Nanobody design against prophage pi2 protein 38

The target is prophage pi2 protein 38 from Eubacteriales: MTQIELCNQLKTIGYPVAYHHFTTSPDPPYIVYIRTTDDNISSDYKVHGKFKNYQVELYTVKKDLEAERKIEEILNTIDPEYKTFEEYIQSEQMYQVVYQIKVIERR

The starting binder is a nanobody, numbered sequentially along its chain: QVQLVESGGGLVQAGDSLRLSCAASGRHITFYAMGWFRQAPGKERERVASIEGFDSSTDYADSVKGRFTISRDNAKRTLYLQMNTLKPEDTAVYYCAAKRGSDYDYWGQGTQVTVSS

Predicted structure:
Amino acid sequence: MTQIELCNQLKTIGYPVAYHHFTTSPDPPYIVYIRTTDDNISSDYKVHGKFKNYQVELYTVKKDLEAERKIEEILNTIDPEYKTFEEYIQSEQMYQVVYQIKVIERR
Amino acid sequence: QVQLVESGGGLVQAGDSLRLSCAASGRHITFYAMGWFRQAPGKERERVASIEGFDSSTDYADSVKGRFTISRDNAKRTLYLQMNTLKPEDTAVYYCAAKRGSDYDYWGQGTQVTVSS
Repeated sequence: MTQIELCNQLKTIGYPVAYHHFTTSPDPPYIVYIRTTDDNISSDYKVHGKFKNYQVELYTVKKDLEAERKIEEILNTIDPEYKTFEEYIQSEQMYQVVYQIKVIERR
Repeated sequence: QVQLVESGGGLVQAGDSLRLSCAASGRHITFYAMGWFRQAPGKERERVASIEGFDSSTDYADSVKGRFTISRDNAKRTLYLQMNTLKPEDTAVYYCAAKRGSDYDYWGQGTQVTVSS
């Protein structure tokens, strides 16, 4: 799965999606995703599978189990062993759920 | 829009302890990794300690193992460096740095630590 394919799957949820950050943050819910590992394995490997790590961040005003379910359905098809972390961001008055996924990217 | 702000530096005697703090200010951003770096006059900047993601995986330079402890308070969004048994060779400007993606792209202004013998 490529970064573009991941972005497209996240977009099917219907919330705004951005890589790394939004220039101007939309109203929640919204999704940000980012690649978190150094590219120690060149994408020039045409025959080798590579793990790429992503962090997917969900932002909501209230604890939103339906929004979480929508993301988790997608992530279960990609990396069913994804790790989660939740935080309330006091300065923004929002919940953040962070998903850490490992993605096999083949060329 | 995001700044890392270090504090807690100063002048101390050899054998003393200091605790450095680093707070993120401005817009909230979740970092994959954070770390402390230092630069002594005439030397290249070196990594002192790092903490990765939210699983708290830590790593230390050999020169500080057993003396320094990195930690993170998620509720306060603050990174700490506890520095024990300080030596004159620990004298440097200490920088807080953070990695949102794959590189350390966020840096504080630095805080001076001076250890006199």

Every structure and every verdict on binding here comes from computation rather than experiment.

Design 1. G101N with S102I probably leaves the binder holding the target far less tightly, by prediction. In CDR3, Gly101 grazes target Ile34, Arg35 and Thr36, while Ser102 rests against target Asp38. The variant has no reliable pose, so crowding by the larger side chains is only a guess. The starting binder remains the incumbent.

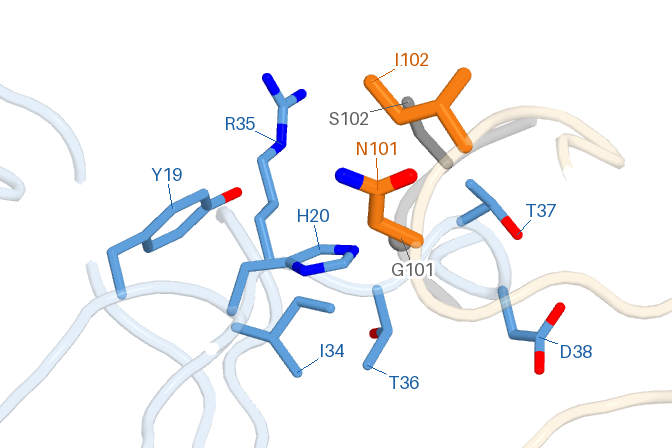
G101N and S102I near target Ile34 to Asp38, with old side chains gray, new ones orange and target residues blue. Each close-up shows one of several predicted models, with close polar atoms joined by dashes; the text counts only contacts that most of the models share.

Design 2. I'd call D55L with Y106G a heavy loser for predicted binding, so both are dropped. Asp55 in CDR2 only brushes target Lys83, as Tyr106 in CDR3 does target His20. Such light contacts do not explain why the model can no longer place the binder with confidence.

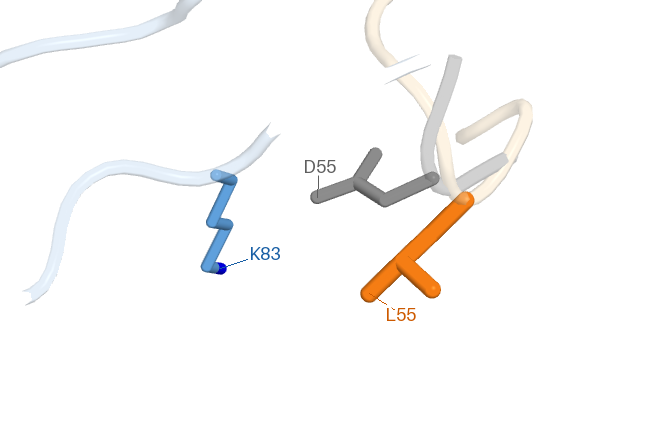
D55L beside target Lys83.

Design 3. R27M with H28Y: a much worse predicted binder, and the incumbent stays. In CDR1, Arg27 hydrogen-bonds to target Ser25 and His28 lies against target Ile89. Methionine cannot replace that bond and tyrosine needs more room, but without a dependable pose neither can be singled out.

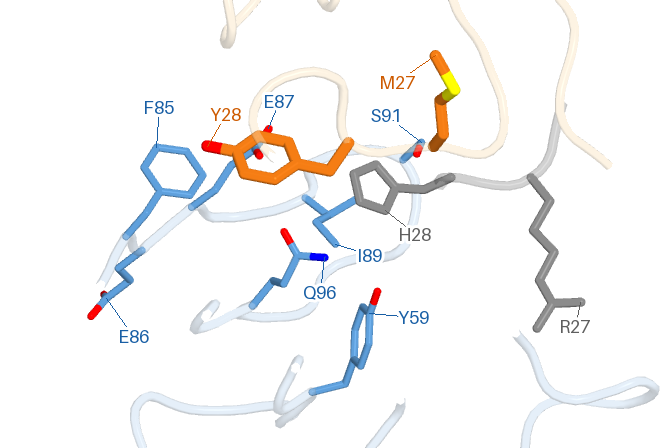
R27M and H28Y laid onto the earlier pose, near target Phe85, Glu87 and Ile89.

Design 4. Here's my read on Y32N: a gain in predicted affinity. In CDR1, Tyr32 leans on target Thr36, whereas Asn32 hydrogen-bonds to target Gln55. Each amide can both donate and accept, which suggests that a compact polar group suits this spot better than a ring. This becomes the incumbent.

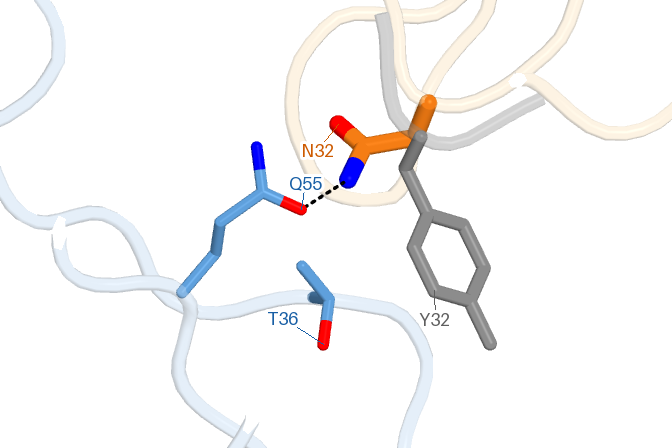
Y32N with target Thr36 and Gln55.

Design 5. After G101D, the binder is expected to hold on more loosely than the incumbent, which stays. Asp101 extends glycine's faint CDR3 contacts to target His20 and Thr37, and binder Phe54 gains packing on target Gln100. The carboxylate finds no bonding partner, however, so it may shed water for no return.

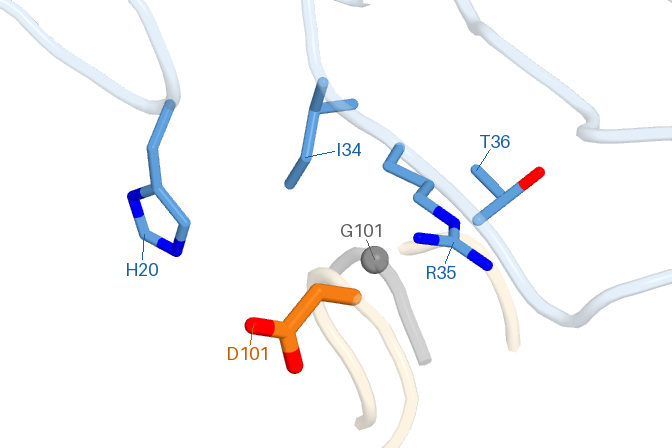
G101D with target His20, Ile34, Arg35 and Thr36.

Design 6. Predicted affinity after H28Q with R100P stands far below the incumbent's, and both are discarded. His28 sits against target Ile89 and Glu92. Arg100, in CDR3, packs against target His20 and Ile34, hydrogen-bonds to that histidine's backbone and forms a salt bridge with target Glu57. Proline can supply neither bond, making it a natural suspect, but the edits come together and yield no trustworthy pose.

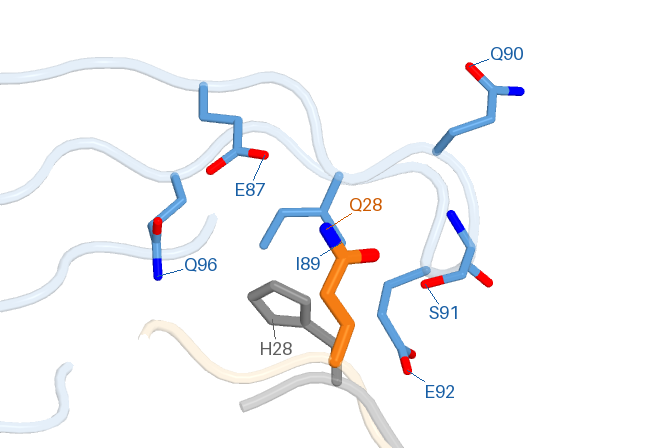
H28Q laid onto the earlier pose, near target Ile89 and Glu92.

Design 7. F54Y with G101T probably loosens the modelled grip greatly, and neither is kept. In CDR2, Phe54 nestles against target Gln55, Phe85 and Val98. Tyr54 keeps Phe85 but shifts to target Lys83, Thr84 and Gln100, perhaps because its hydroxyl suits the greasy patch poorly. Thr101 adds only glancing contacts, and either edit could be responsible.

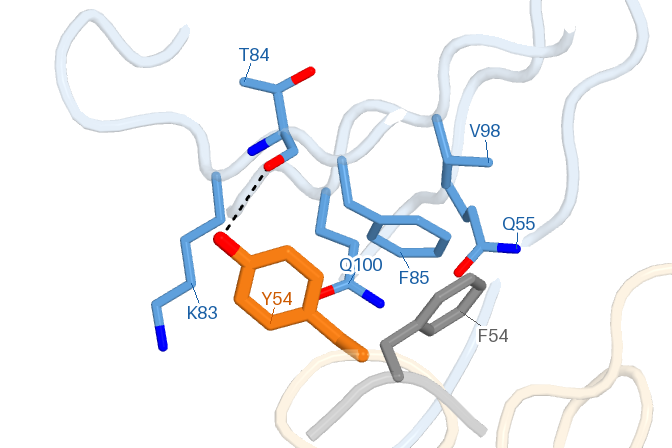
F54Y among target Gln55, Lys83, Thr84, Phe85, Val98 and Gln100.

Design 8. I'd call N32Y with Y106Q a major loser for predicted binding, leaving the incumbent in place. Asn32's bond to target Gln55 is given up, and no credible pose emerges. Since this is simply the starting binder plus Y106Q, Tyr106 may matter more than its faint touch on target His20 implies, perhaps by supporting CDR3.

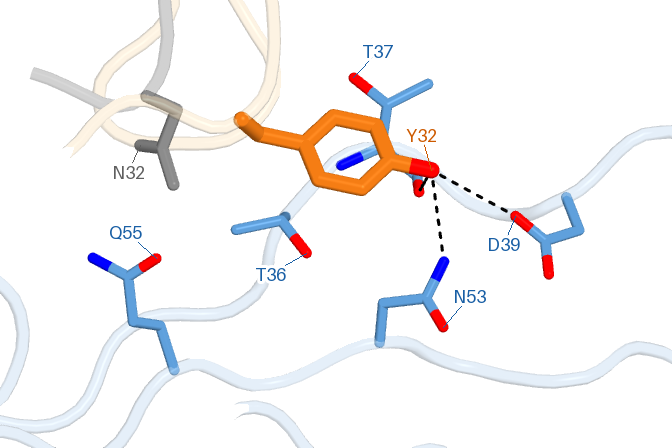
N32Y near target Thr36, Thr37, Asp39 and Gln55.

Design 9. G101V with S102R: a far worse binder in the prediction, and not carried forward. Gly101 and Ser102 skim the target from Ile34 to Thr37. Valine adds branching and arginine could repel target Arg35, though the pose is too uncertain to check either idea.

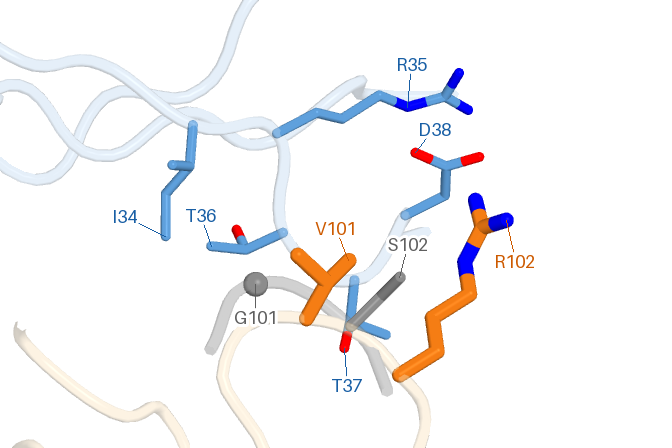
G101V and S102R along target Ile34 to Asp38.

Design 10. My read on D55S with S102E is a gain in computed affinity, giving a new incumbent. Ser55 grazes target Phe85, where Asp55 has no lasting contact. Glu102 turns serine's light touch into packing along target Arg35 to Thr37, with a salt bridge to Arg35 and a backbone hydrogen bond to Thr37. Binder Lys99 now bonds to target Thr37 and Asp39, and binder Thr30 packs against target Glu57, although Asn32 loses its hydrogen bond. Charge pairing is a plausible cause, but the edits share the credit.

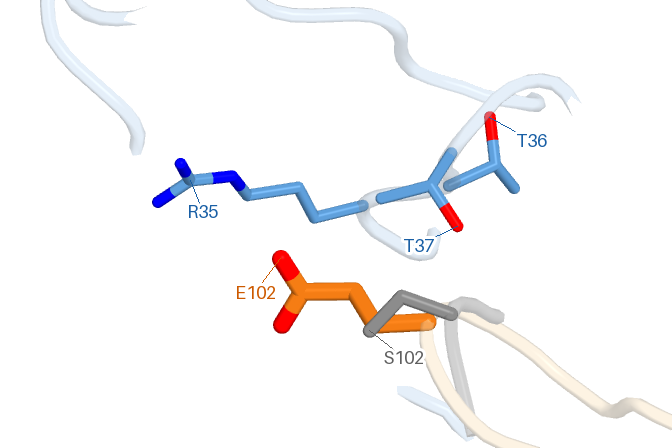
S102E with target Arg35, Thr36 and Thr37.

Design 11. After Y104S, the binder is predicted to hold on about as tightly as the incumbent, which stays. In CDR3, Tyr104 packs against and hydrogen-bonds to target Asp39, while Ser104 bonds to target His20 instead. Binder Lys99 loses its bonds and Thr30 its packing, but Asn32 regains target Gln55 and Glu102 pairs backbones with target Arg35. The trades appear to cancel.

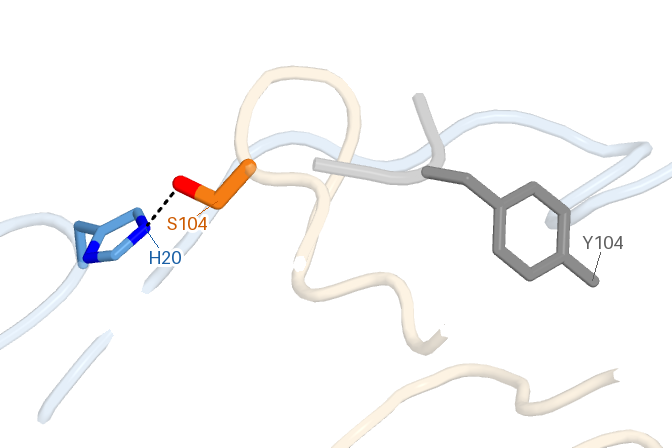
Y104S and target His20, with the old binder laid onto the new pose.

Design 12. Expected affinity after S57L with G101E stands below the incumbent's, so neither survives. In CDR2, leucine reduces Ser57's hydrogen bond with target Asn40 to a graze, though binder Glu52 picks up a bond there. Glu101 hydrogen-bonds to target Tyr19 and packs against it, His20 and Ile34. More contact does not guarantee a better prediction.

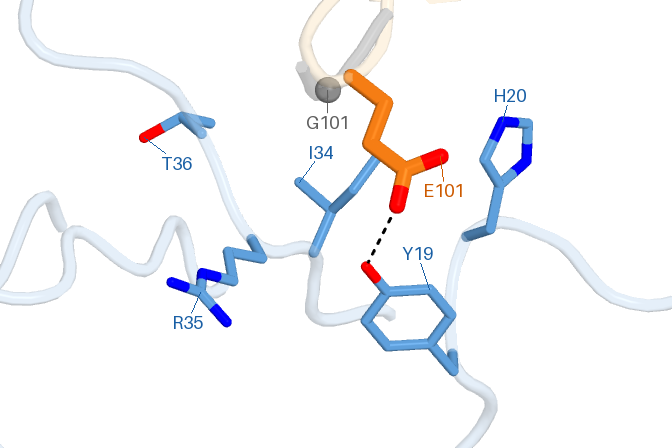
G101E with target Tyr19, His20 and Ile34 to Thr36.

Design 13. T58Q with G101A probably weakens modelled binding, and the incumbent stands. In CDR2, Gln58 loses threonine's slight contact with target Asn40, while Ala101 still only skims the target. Binder Asn32 recovers its hydrogen bond and Thr30 leaves target Glu57. These shifts explain little, but every design replacing Gly101 has fared worse, hinting that the loop needs glycine's small size or flexibility.

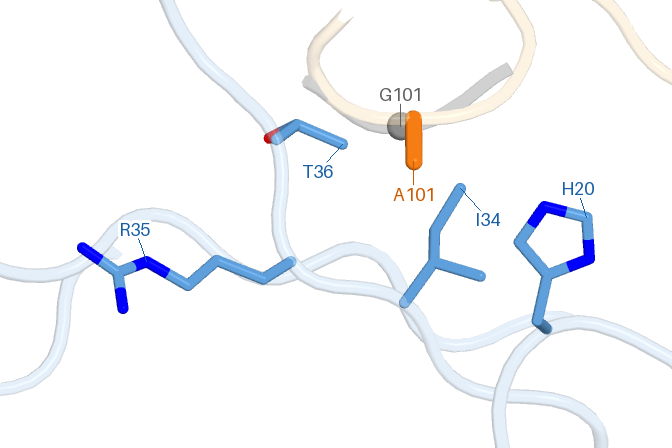
G101A near target His20, Ile34, Arg35 and Thr36.

Design 14. I'd call H28P a severe loser for predicted binding, and it is dropped. Pro28 packs against target Ile89 and Glu92 just as histidine does. Binder Thr30 leaves target Glu57, but that also happens in design 11 with no net cost. The contacts leave the drop unexplained; proline may constrain CDR1 unfavorably.

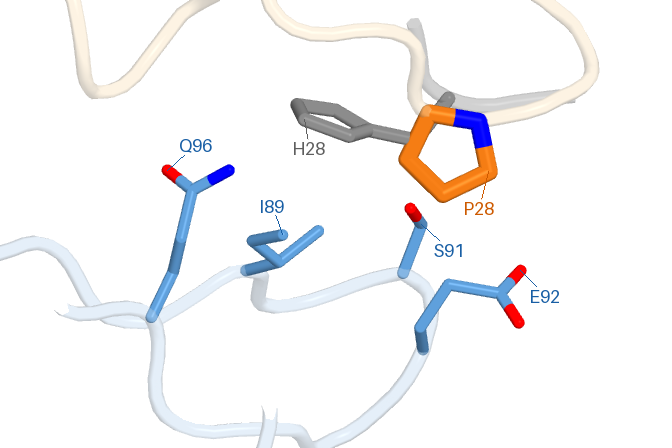
H28P with target Ile89, Ser91, Glu92 and Gln96.

Design 15. S56D with D59S: a better predicted binder, and the new incumbent. Both lie in CDR2, where position 56 has no steady contact before or after. Ser59 keeps aspartate's packing against target Asn40 and adds a hydrogen bond. A neutral hydroxyl plausibly suits a loop that also carries target Asp38 and Asp39, though neither edit is tested alone.

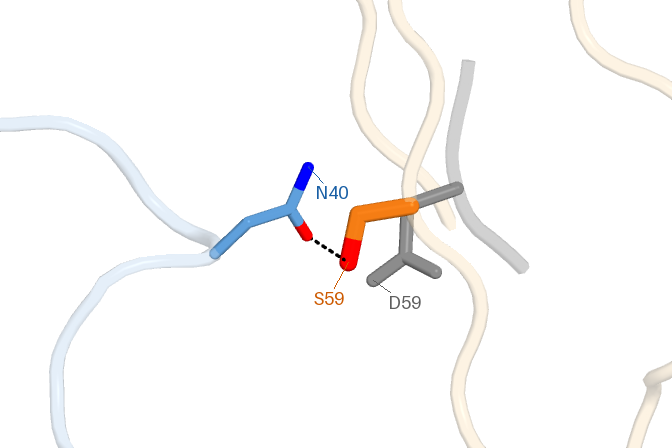
D59S beside target Asn40.

Design 16. Here's my read on T30D: a loss in predicted affinity, so threonine stays. In CDR1, Thr30 packs against target Glu57 and hydrogen-bonds to target Tyr59 and Gln96. Asp30 keeps only the Gln96 bond and brings its negative charge near target Glu87. Lost contacts and repulsion are the likely costs.

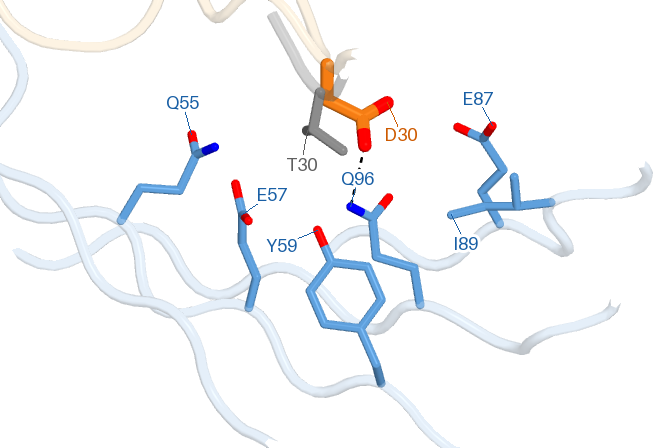
T30D among target Glu57, Tyr59, Glu87 and Gln96.

Design 17. After K99R, the binder is expected to hold on about as tightly as the incumbent, which is retained. Like lysine, Arg99 in CDR3 forms a salt bridge with target Asp39 and bonds to the target Thr37 backbone, but it swaps the other Thr37 hydrogen bond for packing. Binder Glu102 loses its hold on Thr37, Asn32 trades target Thr36 for Gln55, and binder Arg47 and Glu52 gain packing on target Asp39 and Asp38, respectively. Either positive side chain seems to serve.

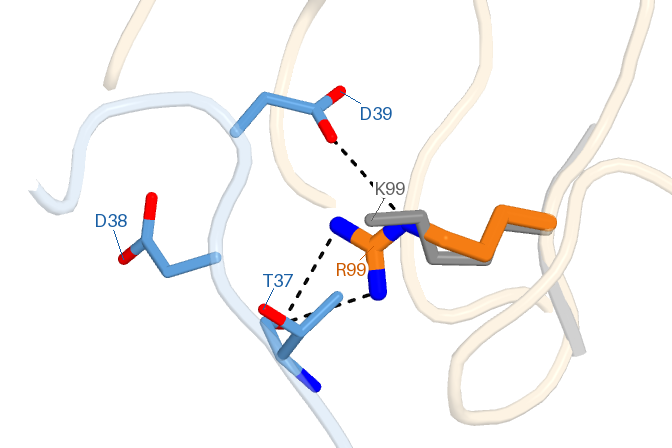
K99R with target Thr37, Asp38 and Asp39.

The best overall is design 15, which carries Y32N, D55S, S56D, D59S and S102E. It has a confidently modelled interface and is predicted to bind far better than the starting nanobody.

Its sequence is: QVQLVESGGGLVQAGDSLRLSCAASGRHITFNAMGWFRQAPGKERERVASIEGFSDSTSYADSVKGRFTISRDNAKRTLYLQMNTLKPEDTAVYYCAAKRGEDYDYWGQGTQVTVSS

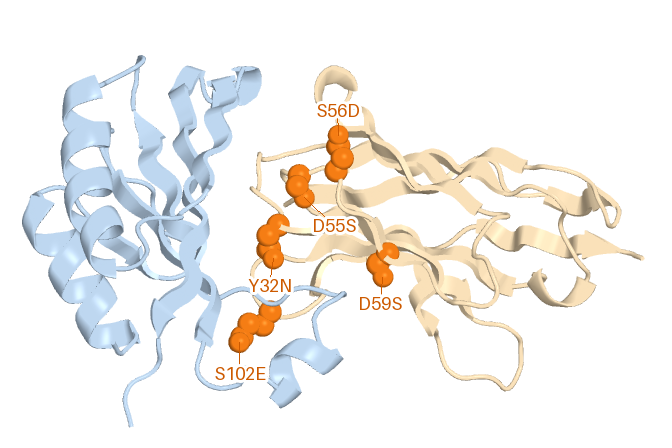
The final complex, with the target pale blue, the binder pale orange and side chains that differ from the start as orange spheres.

For this target, the predictions favor a CDR3 with matching charges: Arg100 for target Glu57, lysine or arginine at 99 for target Asp39, and Glu102 for target Arg35. They favor binder Phe54 on the hydrophobic patch at target Phe85 and Val98, and binder His28 against target Ile89. Elsewhere, small neutral polar side chains fit: binder Thr30 at target Tyr59 and Gln96, Asn32 near target Thr36 and Gln55, Ser50 at target Asp39 and Ser59 at target Asn40. Binder position 104 accepts tyrosine or serine.

The predictions argue against proline at binder position 28, aspartate at 30 and replacing Gly101. They also suggest leaving binder Phe54, Arg100 and Tyr106 alone, although that evidence comes from designs with paired edits.